# Nanobody design against a DUF7660 family protein

The target is a small DUF7660 family protein from Betaproteobacteria, and the sequence used here may be just one domain of it. The site lies mostly on helices, with some adjoining loops.

Target sequence: MIATKNKINSRDGLISLLKQMALDLRENPDEWENRNLEDFLEAMASWIEDMDGYYENLGISKEVGLEDFKWRILADVLLAARVYE

The starting binder is a nanobody (VHH) of 115 residues: QVQLQESGGGLVQPGGSLRLSCAASGSVRRIILEGWYRQPPGKQREWVATIIFEVNEFYADSVKGRFAISRDNAKNTVYLQMNDLKPEDTAVYYCNAGSSRWFSWGQGTQVTVSS

Computed backbone of the complex, before any changes:
């Protein structure tokens, strides 16, 4: 389980979250539904497909700010992660 | 699904504080979000605060700086710390919890702010 109270609203916050997720997977694998990379990527795609409706149903779409999100940057991060050492 | 049990409501003076609790039981491993809503007398239920993925907190403008949502992961319990309470915060407070596929609601706890 991720035990951080960090607000994820910055580059450094996201870097920290990623490092903590990697550690959490190693230390608490049974708390992860999607433990391998294939399952994790499939879950990401499913969430991306559904997330607008989810945020709208909760009434927090404005606070999330998805309309300002730059999808290309996320795609670059994922593609880079495939090969970056 | 999950069952939610709220507690911590009551009568408090303006400027006072209360902490609401929402304990979850059942299929808790799939909870993605938890939140608090309130229904003031004679009004529609309105959103108060949400915590998503255990870490991302969102607040209604009317409560920012006064209320704090938090989670105790070991107890599967979500809290709403309410500080500097005002008469307009009087309402029945409901917690909810859910995932991409389901949501559950508590039965509500009364908060009354009156001098």
């Amino acid at each position: 389980m991720i035990a951080t109270k960090n607000k994820i609203n910055s580059r450094d916050g996201l870097i920290s979250l990623l490092k903590q997720m990697a550690l959490d997977l190693r230390e608490n694998p049974d708390e992860w539904e999607n433990r391998n990379l294939e399952d994790f990527l499939e879950a990401m795609a499913s969430w991306i497909e559904d997330m607008d409706g989810y945020y709208e149903n909760l009434g927090i779409s404005k606070e999330v700010g998805l309309e300002d999100f730059k999808w290309r940057i996320l795609a670059d991060v994922l593609l880079a992660a495939r090969v970056y050492e | 699904q999950v069952q939610l049990q709220e507690s911590g409501g009551g009568l408090v003076q303006p400027g006072g504080s209360l902490r609401l609790s929402c304990a979850a039981s059942g299929s808790v491993r799939r909870i993605i979000l938890e939140g608090w809503y309130r229904q003031p007398p004679g009004k529609q239920r309105e959103w108060v605060a949400t915590i998503i993925f255990e870490v991302n907190e969102f607040y209604a403008d009317s409560v920012k700086g006064r209320f704090a949502i938090s989670r105790d992961n070991a107890k599967n319990t979500v809290y709403l710390q309410m500080n500097d309470l005002k008469p307009e915060d009087t309402a029945v407070y409901y917690c909810n919890a859910g995932s991409s596929r389901w949501f559950s609601w508590g039965q509500g706890t009364q908060v009354t702010v009156s001098s």

Numbering runs sequentially along each chain and follows no antibody scheme. On the target, the helices contribute Leu17, Asp30, Glu31, Trp47, Tyr54, Tyr55, Leu58, Ile60, Glu63 and Val64, and the loops contribute Ile8, Trp32 and Glu33.

All structures and effects here are computed, and none has been confirmed by experiment. Each mutant is made from the baseline, the best design up to that point, and is compared with it. The starting nanobody cannot be placed reliably on the target.

## CDR2 and CDR3 around the site

N56D + S100K is predicted to be beneficial and becomes the baseline. The nanobody now settles into a defined position. Its Asp56, in CDR2, rests against target Ile8, while its Lys100, in CDR3, lies along target Tyr54 and makes a backbone hydrogen bond to it. Lysine's long aliphatic stem can cover an aromatic ring in a way serine cannot, which may help, but this mutant cannot apportion the gain between the swaps.

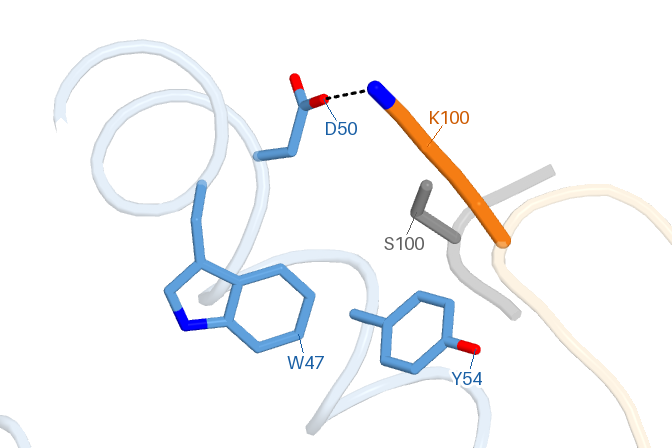
S100K near target Trp47, Asp50 and Tyr54, with the old side chain in gray, the new one in orange and target residues in blue. Dashes in these pictures mark polar contacts in a single prediction; some don't hold up in repeat predictions, and the text doesn't count them.

With D56M + F58R, computed binding goes down, and the baseline stands. In the baseline, binder Asp56 meets target Ile8, and binder Phe58 of CDR2 sits against target Ile60, Glu63 and Val64. The mutant has no dependable placement, so its new contacts cannot be read. Arginine might pair with Glu63, but it would also bring a charge up against aliphatic side chains. Either swap could be responsible.

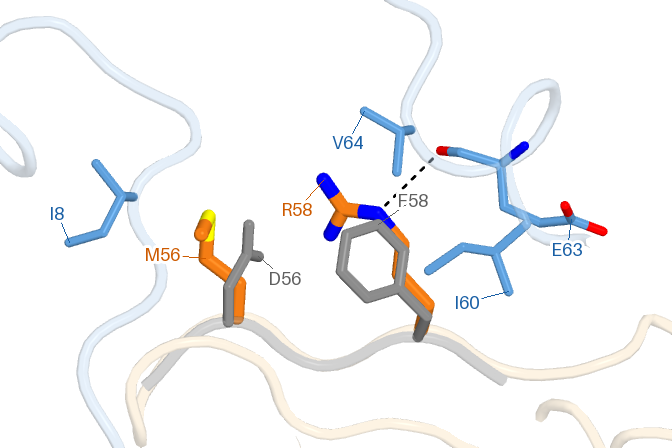
D56M + F58R with target Ile8, Ile60, Glu63 and Val64.

D56K + Y59N is predicted to bind worse and is dropped. It reverses the charge of the binder residue beside target Ile8 and replaces the CDR2 tyrosine that grazes target Glu63. The docking again becomes uncertain, and the modest original contacts do not explain why.

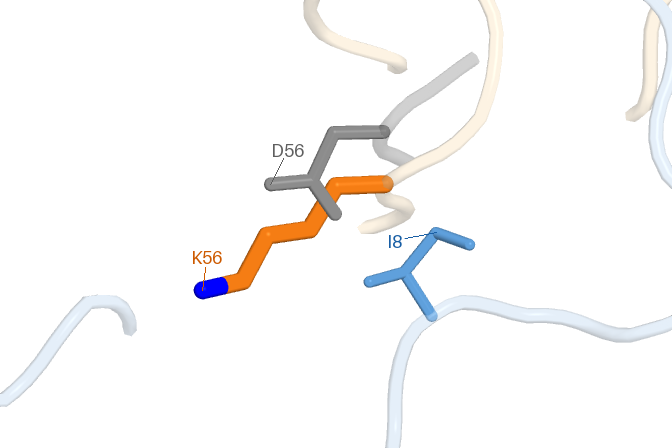
D56K beside target Ile8.

## CDR1 and the surface around target Tyr54

Predicted affinity decreases with L33F + S99P, so neither swap is kept. Beforehand, binder Leu33 in CDR1 lies against target Tyr54 and Leu58, and binder Ser99 in CDR3 just brushes Tyr54. Afterward, no arrangement of the complex is trustworthy. Phenylalanine adds bulk at a hydrophobic contact, while proline restricts the backbone and removes its amide hydrogen, so each could disturb the fit.

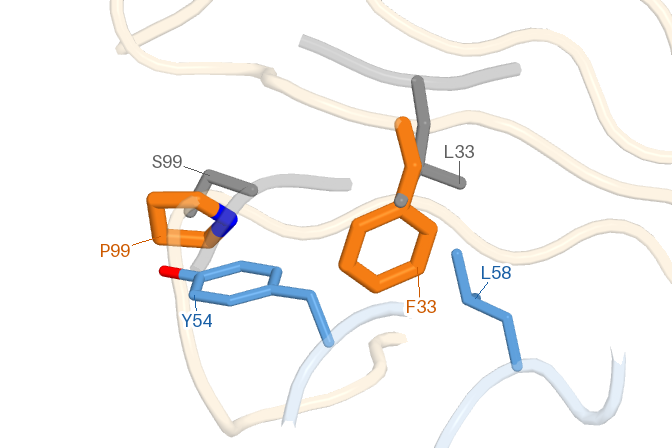
L33F + S99P with target Tyr54 and Leu58.

R30S + I52L is predicted to be neutral, leaving the baseline as it is. In CDR1, binder Arg30 forms a salt bridge with target Glu33, whereas serine finds no lasting partner. In CDR2, Leu52 meets target Tyr55 more fully than Ile52 does, and binder Val55 picks up target Ile2. The added packing may offset the lost charge pair, or both may matter little.

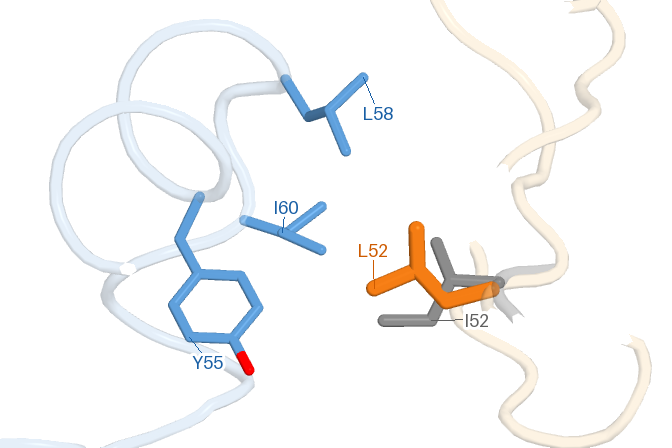
I52L with target Tyr55, Leu58 and Ile60.

L33F alone is predicted to bind better and is carried forward. Where the binder's leucine touches target Tyr54 and Leu58, the phenylalanine's steady contact is with Leu58 only. The contacts therefore do not explain the gain, though a broad ring may fit this hydrophobic surface more snugly. Since L33F + S99P is built on the same baseline, the comparison points to the proline as the cause of that mutant's loss.

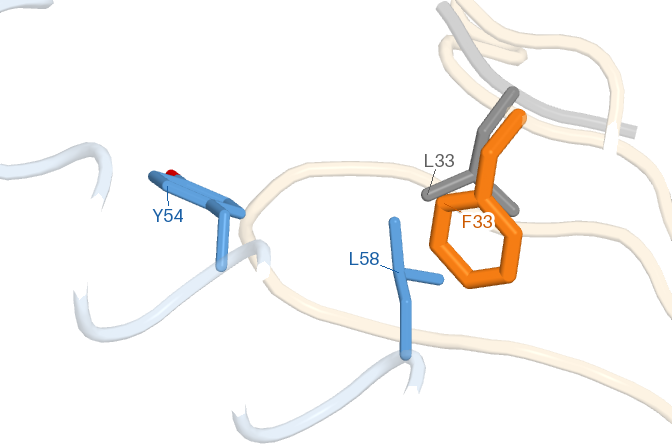
L33F with target Tyr54 and Leu58.

With I32F, computed binding goes up, and the swap joins the baseline. Binder Ile32 has no consistent contact with the target, but Phe32 reaches target Tyr54. The salt bridge from binder Arg30 to target Glu33, absent from the preceding baseline, also returns. A likely reading is that contact between the aromatic rings steadies CDR1 and helps position the nearby arginine.

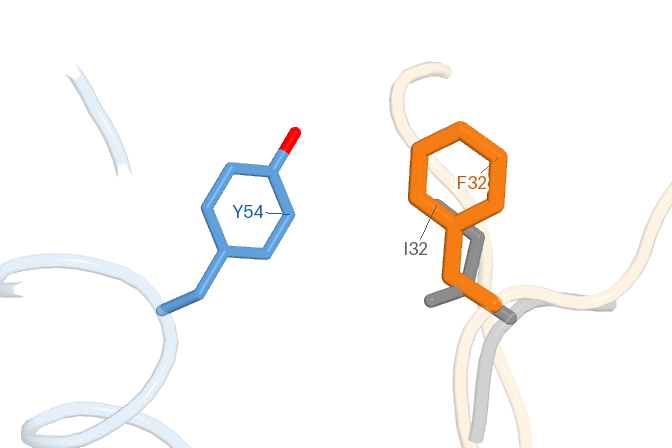
I32F beside target Tyr54.

## CDR2 and the target's N-terminal region

V55Y is predicted to be deleterious and is set aside. Binder Val55 rests against target Ile2. Tyrosine keeps that contact, extends to target Leu17 and forms a hydrogen bond with target Gln20. Nothing in these contacts accounts for the loss. The larger side chain may carry a cost in strain or in burial of its hydroxyl, and a richer set of contacts is no guarantee of a better design.

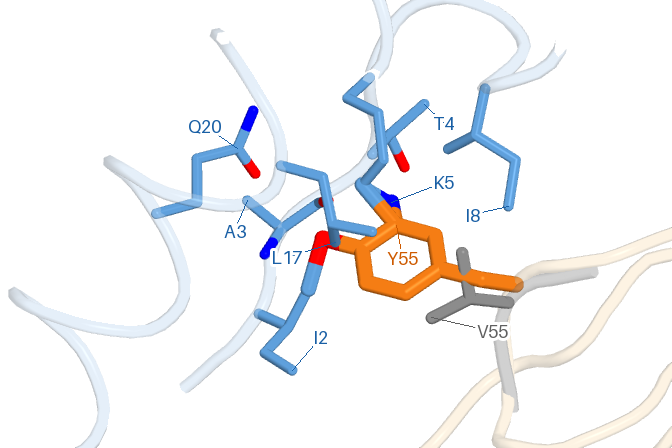
V55Y among target residues including Ile2, Ile8, Leu17 and Gln20.

D56N leaves predicted affinity essentially unchanged, and the baseline retains aspartate. Back at its starting identity, binder residue 56 only skims target Ile8, while binder Ile52 gains contact with target Tyr55. Asparagine and aspartate have nearly the same shape, so the negative charge appears dispensable here. This hints that S100K matters more in the opening pair, although the background has since changed.

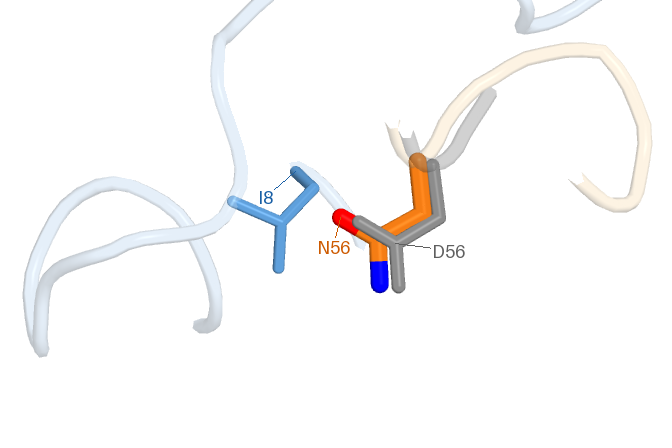
D56N beside target Ile8.

## The phenylalanines of CDR1 and CDR2

F33M + F58Y is predicted to bind worse and is not adopted. Binder Met33 touches target Tyr54 as well as the Leu58 that Phe33 contacts. Binder Tyr58 keeps its predecessor's partners, target Ile60, Glu63 and Val64. Elsewhere, binder Phe103 gains target Leu58, but binder Arg30 loses a hydrogen bond to the backbone of target Glu31. The cost could come from trading a rigid ring for a flexible chain, or from adding a hydroxyl near aliphatic residues.

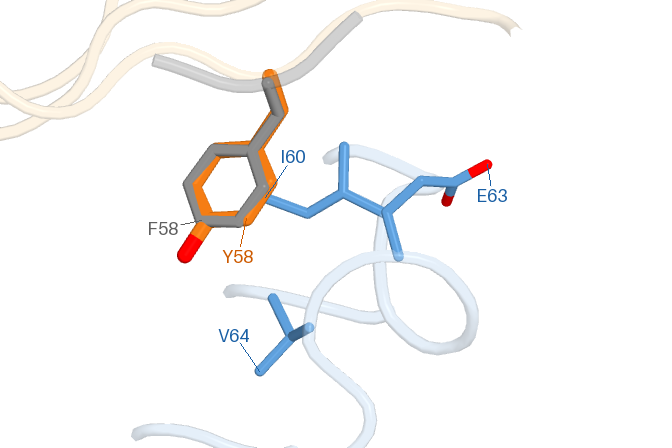
F58Y with target Ile60, Glu63 and Val64.

Computed binding goes down sharply with F33I + F53W, and the baseline holds. Binder Ile33 still meets target Leu58, and binder Trp53, in CDR2, lies against target Trp47 just as Phe53 does. Binder Lys100 regains its packing and backbone hydrogen bond with target Tyr54, and binder Phe103 reaches target Leu58, while the bond from binder Arg30 to the target's Glu31 backbone disappears. With the swapped residues keeping their partners, shape is a plausible cause: branched isoleucine may fill the space poorly, or tryptophan may be too large.

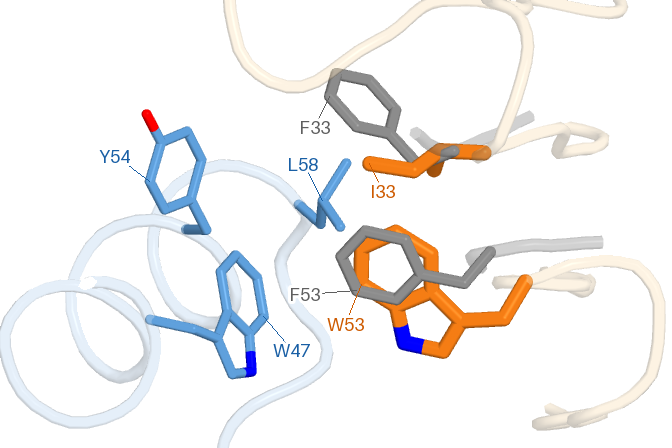
F33I + F53W with target Trp47, Tyr54 and Leu58.

F32R + F33R is predicted to be strongly deleterious and is discarded. Binder residue 32 leaves target Tyr54 for a salt bridge with target Glu33, and binder Arg33 lies across target Tyr54 and Leu58. The nanobody shifts, bringing its Ile52 to target Tyr54 and its Lys100 into a salt bridge with target Asp50. Binder Arg30 loses its links to both Glu31 and Glu33 of the target, and the binder's framework Tyr37 loses its hydrogen bond to the backbone of target Leu58. The new charge pairs seem to be poor compensation for placing charged groups on a largely nonpolar patch.

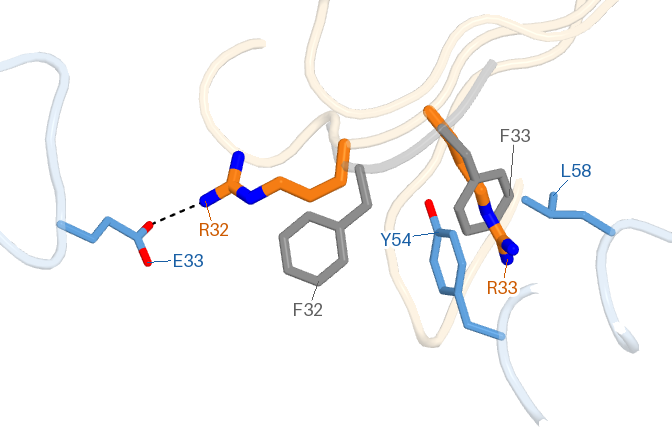
F32R + F33R with target Glu33, Tyr54 and Leu58.

## Target Trp47 to Val64 and the surrounding binder loops

Predicted affinity increases with F58L + Y59L, and both swaps enter the baseline. Binder Leu58 keeps only target Glu63, giving up Ile60 and Val64, and binder Leu59 lacks even the tyrosine's faint contact with Glu63. However, the nanobody moves: its Phe33 now also engages target Trp47 and Tyr54, and its Phe103 meets target Leu58. Trimming CDR2 may let the central hydrophobic residues seat more fully, though neither swap is tested alone.

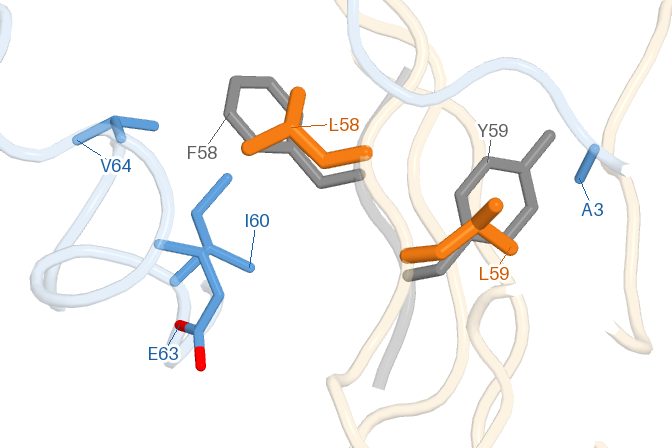
F58L + Y59L with target Ala3, Ile60, Glu63 and Val64.

T50R is predicted to bind far worse and goes no further. Binder Thr50, in CDR2, makes only glancing contact with target Ile60. Arginine presses against both Leu58 and Ile60 of the target, with no salt bridge to satisfy its charge. Crowding, or burial of that charge among aliphatic residues, probably explains the drop.

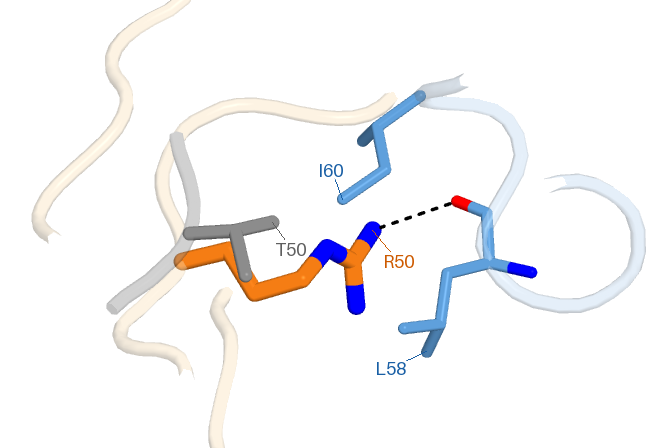
T50R with target Leu58 and Ile60.

With F33V + I52V, predicted affinity decreases steeply, so the baseline is unchanged. Binder Phe33 spans target Trp47, Tyr54, Tyr55 and Leu58, whereas valine reaches only Tyr54 and Leu58. Binder Val52 retains light contact with target Tyr55 and Ile60 but no longer reaches Val64. In CDR3, Ser99 gains a backbone hydrogen bond to target Tyr54, and Phe103 gains contact with the same residue. Both swaps remove hydrophobic volume. The lost ring is the likelier cause, given the other results at position 33, but it is not isolated.

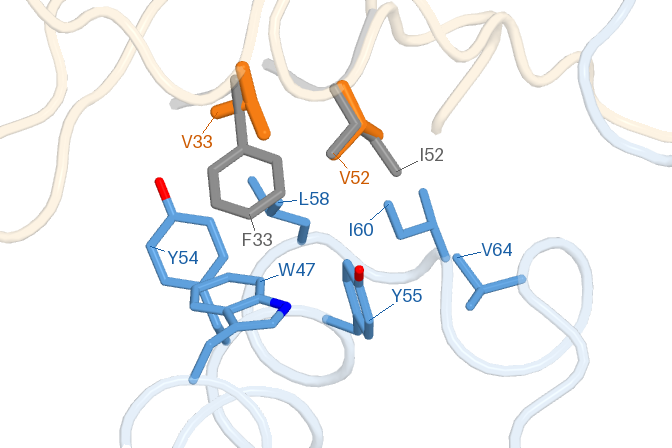
F33V + I52V with target Trp47, Tyr54, Tyr55, Leu58, Ile60 and Val64.

R101K is predicted to be neutral, and arginine stays. Neither side chain at this CDR3 position holds a contact with the target. The swap preserves both the positive charge and a long, flexible shape, which is consistent with the lack of effect.

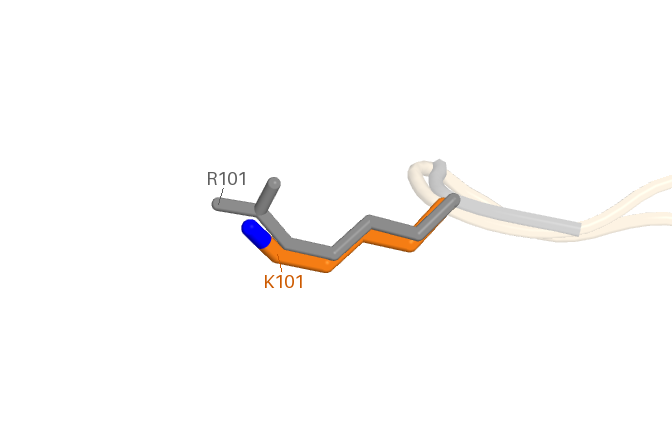
R101K, with no target residue close enough to be drawn.

## The assembled interface

The best design is the baseline established by F58L + Y59L. It carries I32F + L33F + N56D + F58L + Y59L + S100K, is predicted to bind far better than the start, and has an interface modelled with confidence.

Final sequence: QVQLQESGGGLVQPGGSLRLSCAASGSVRRIFFEGWYRQPPGKQREWVATIIFEVDELLADSVKGRFAISRDNAKNTVYLQMNDLKPEDTAVYYCNAGSKRWFSWGQGTQVTVSS

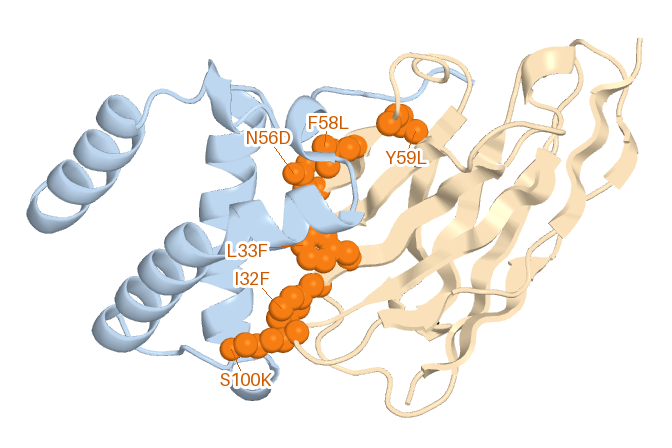
The whole final complex, with the target in pale blue, the binder in pale orange and the side chains that differ from the start as orange spheres.

## What the target wants from a binder

The predictions favor aromatic side chains in CDR1 over the target's hydrophobic patch. Binder Phe33 covers target Trp47, Tyr54, Tyr55 and Leu58, and binder Phe32 adds to the contact with Tyr54. Each is predicted to be beneficial as a single swap. Every mutant that replaces Phe33 has lower computed binding, though each also carries another change. Around this center, binder Phe53 meets target Trp47, binder Phe103 meets target Leu58, and the binder's framework Trp47 lies against target Ile60 and Glu63.

Polar contacts complete the modelled interface. Binder Arg29 and Arg30 form salt bridges with target Glu33, Arg30 bonds to the backbone of target Glu31, and binder Tyr37 bonds to the backbone of target Leu58. These are worth preserving, although their individual value is untested and one mutant loses Arg30 with no net effect.

In CDR2, the predictions favor moderate size: threonine at 50, valine at 55, aspartate or asparagine at 56, and leucines at 58 and 59 as a pair. They argue against arginine at 50, tyrosine at 55, proline at 99, and arginines together at 32 and 33. Overall, they favor close nonpolar fit at the center, with charged side chains kept to the acidic edge of the site.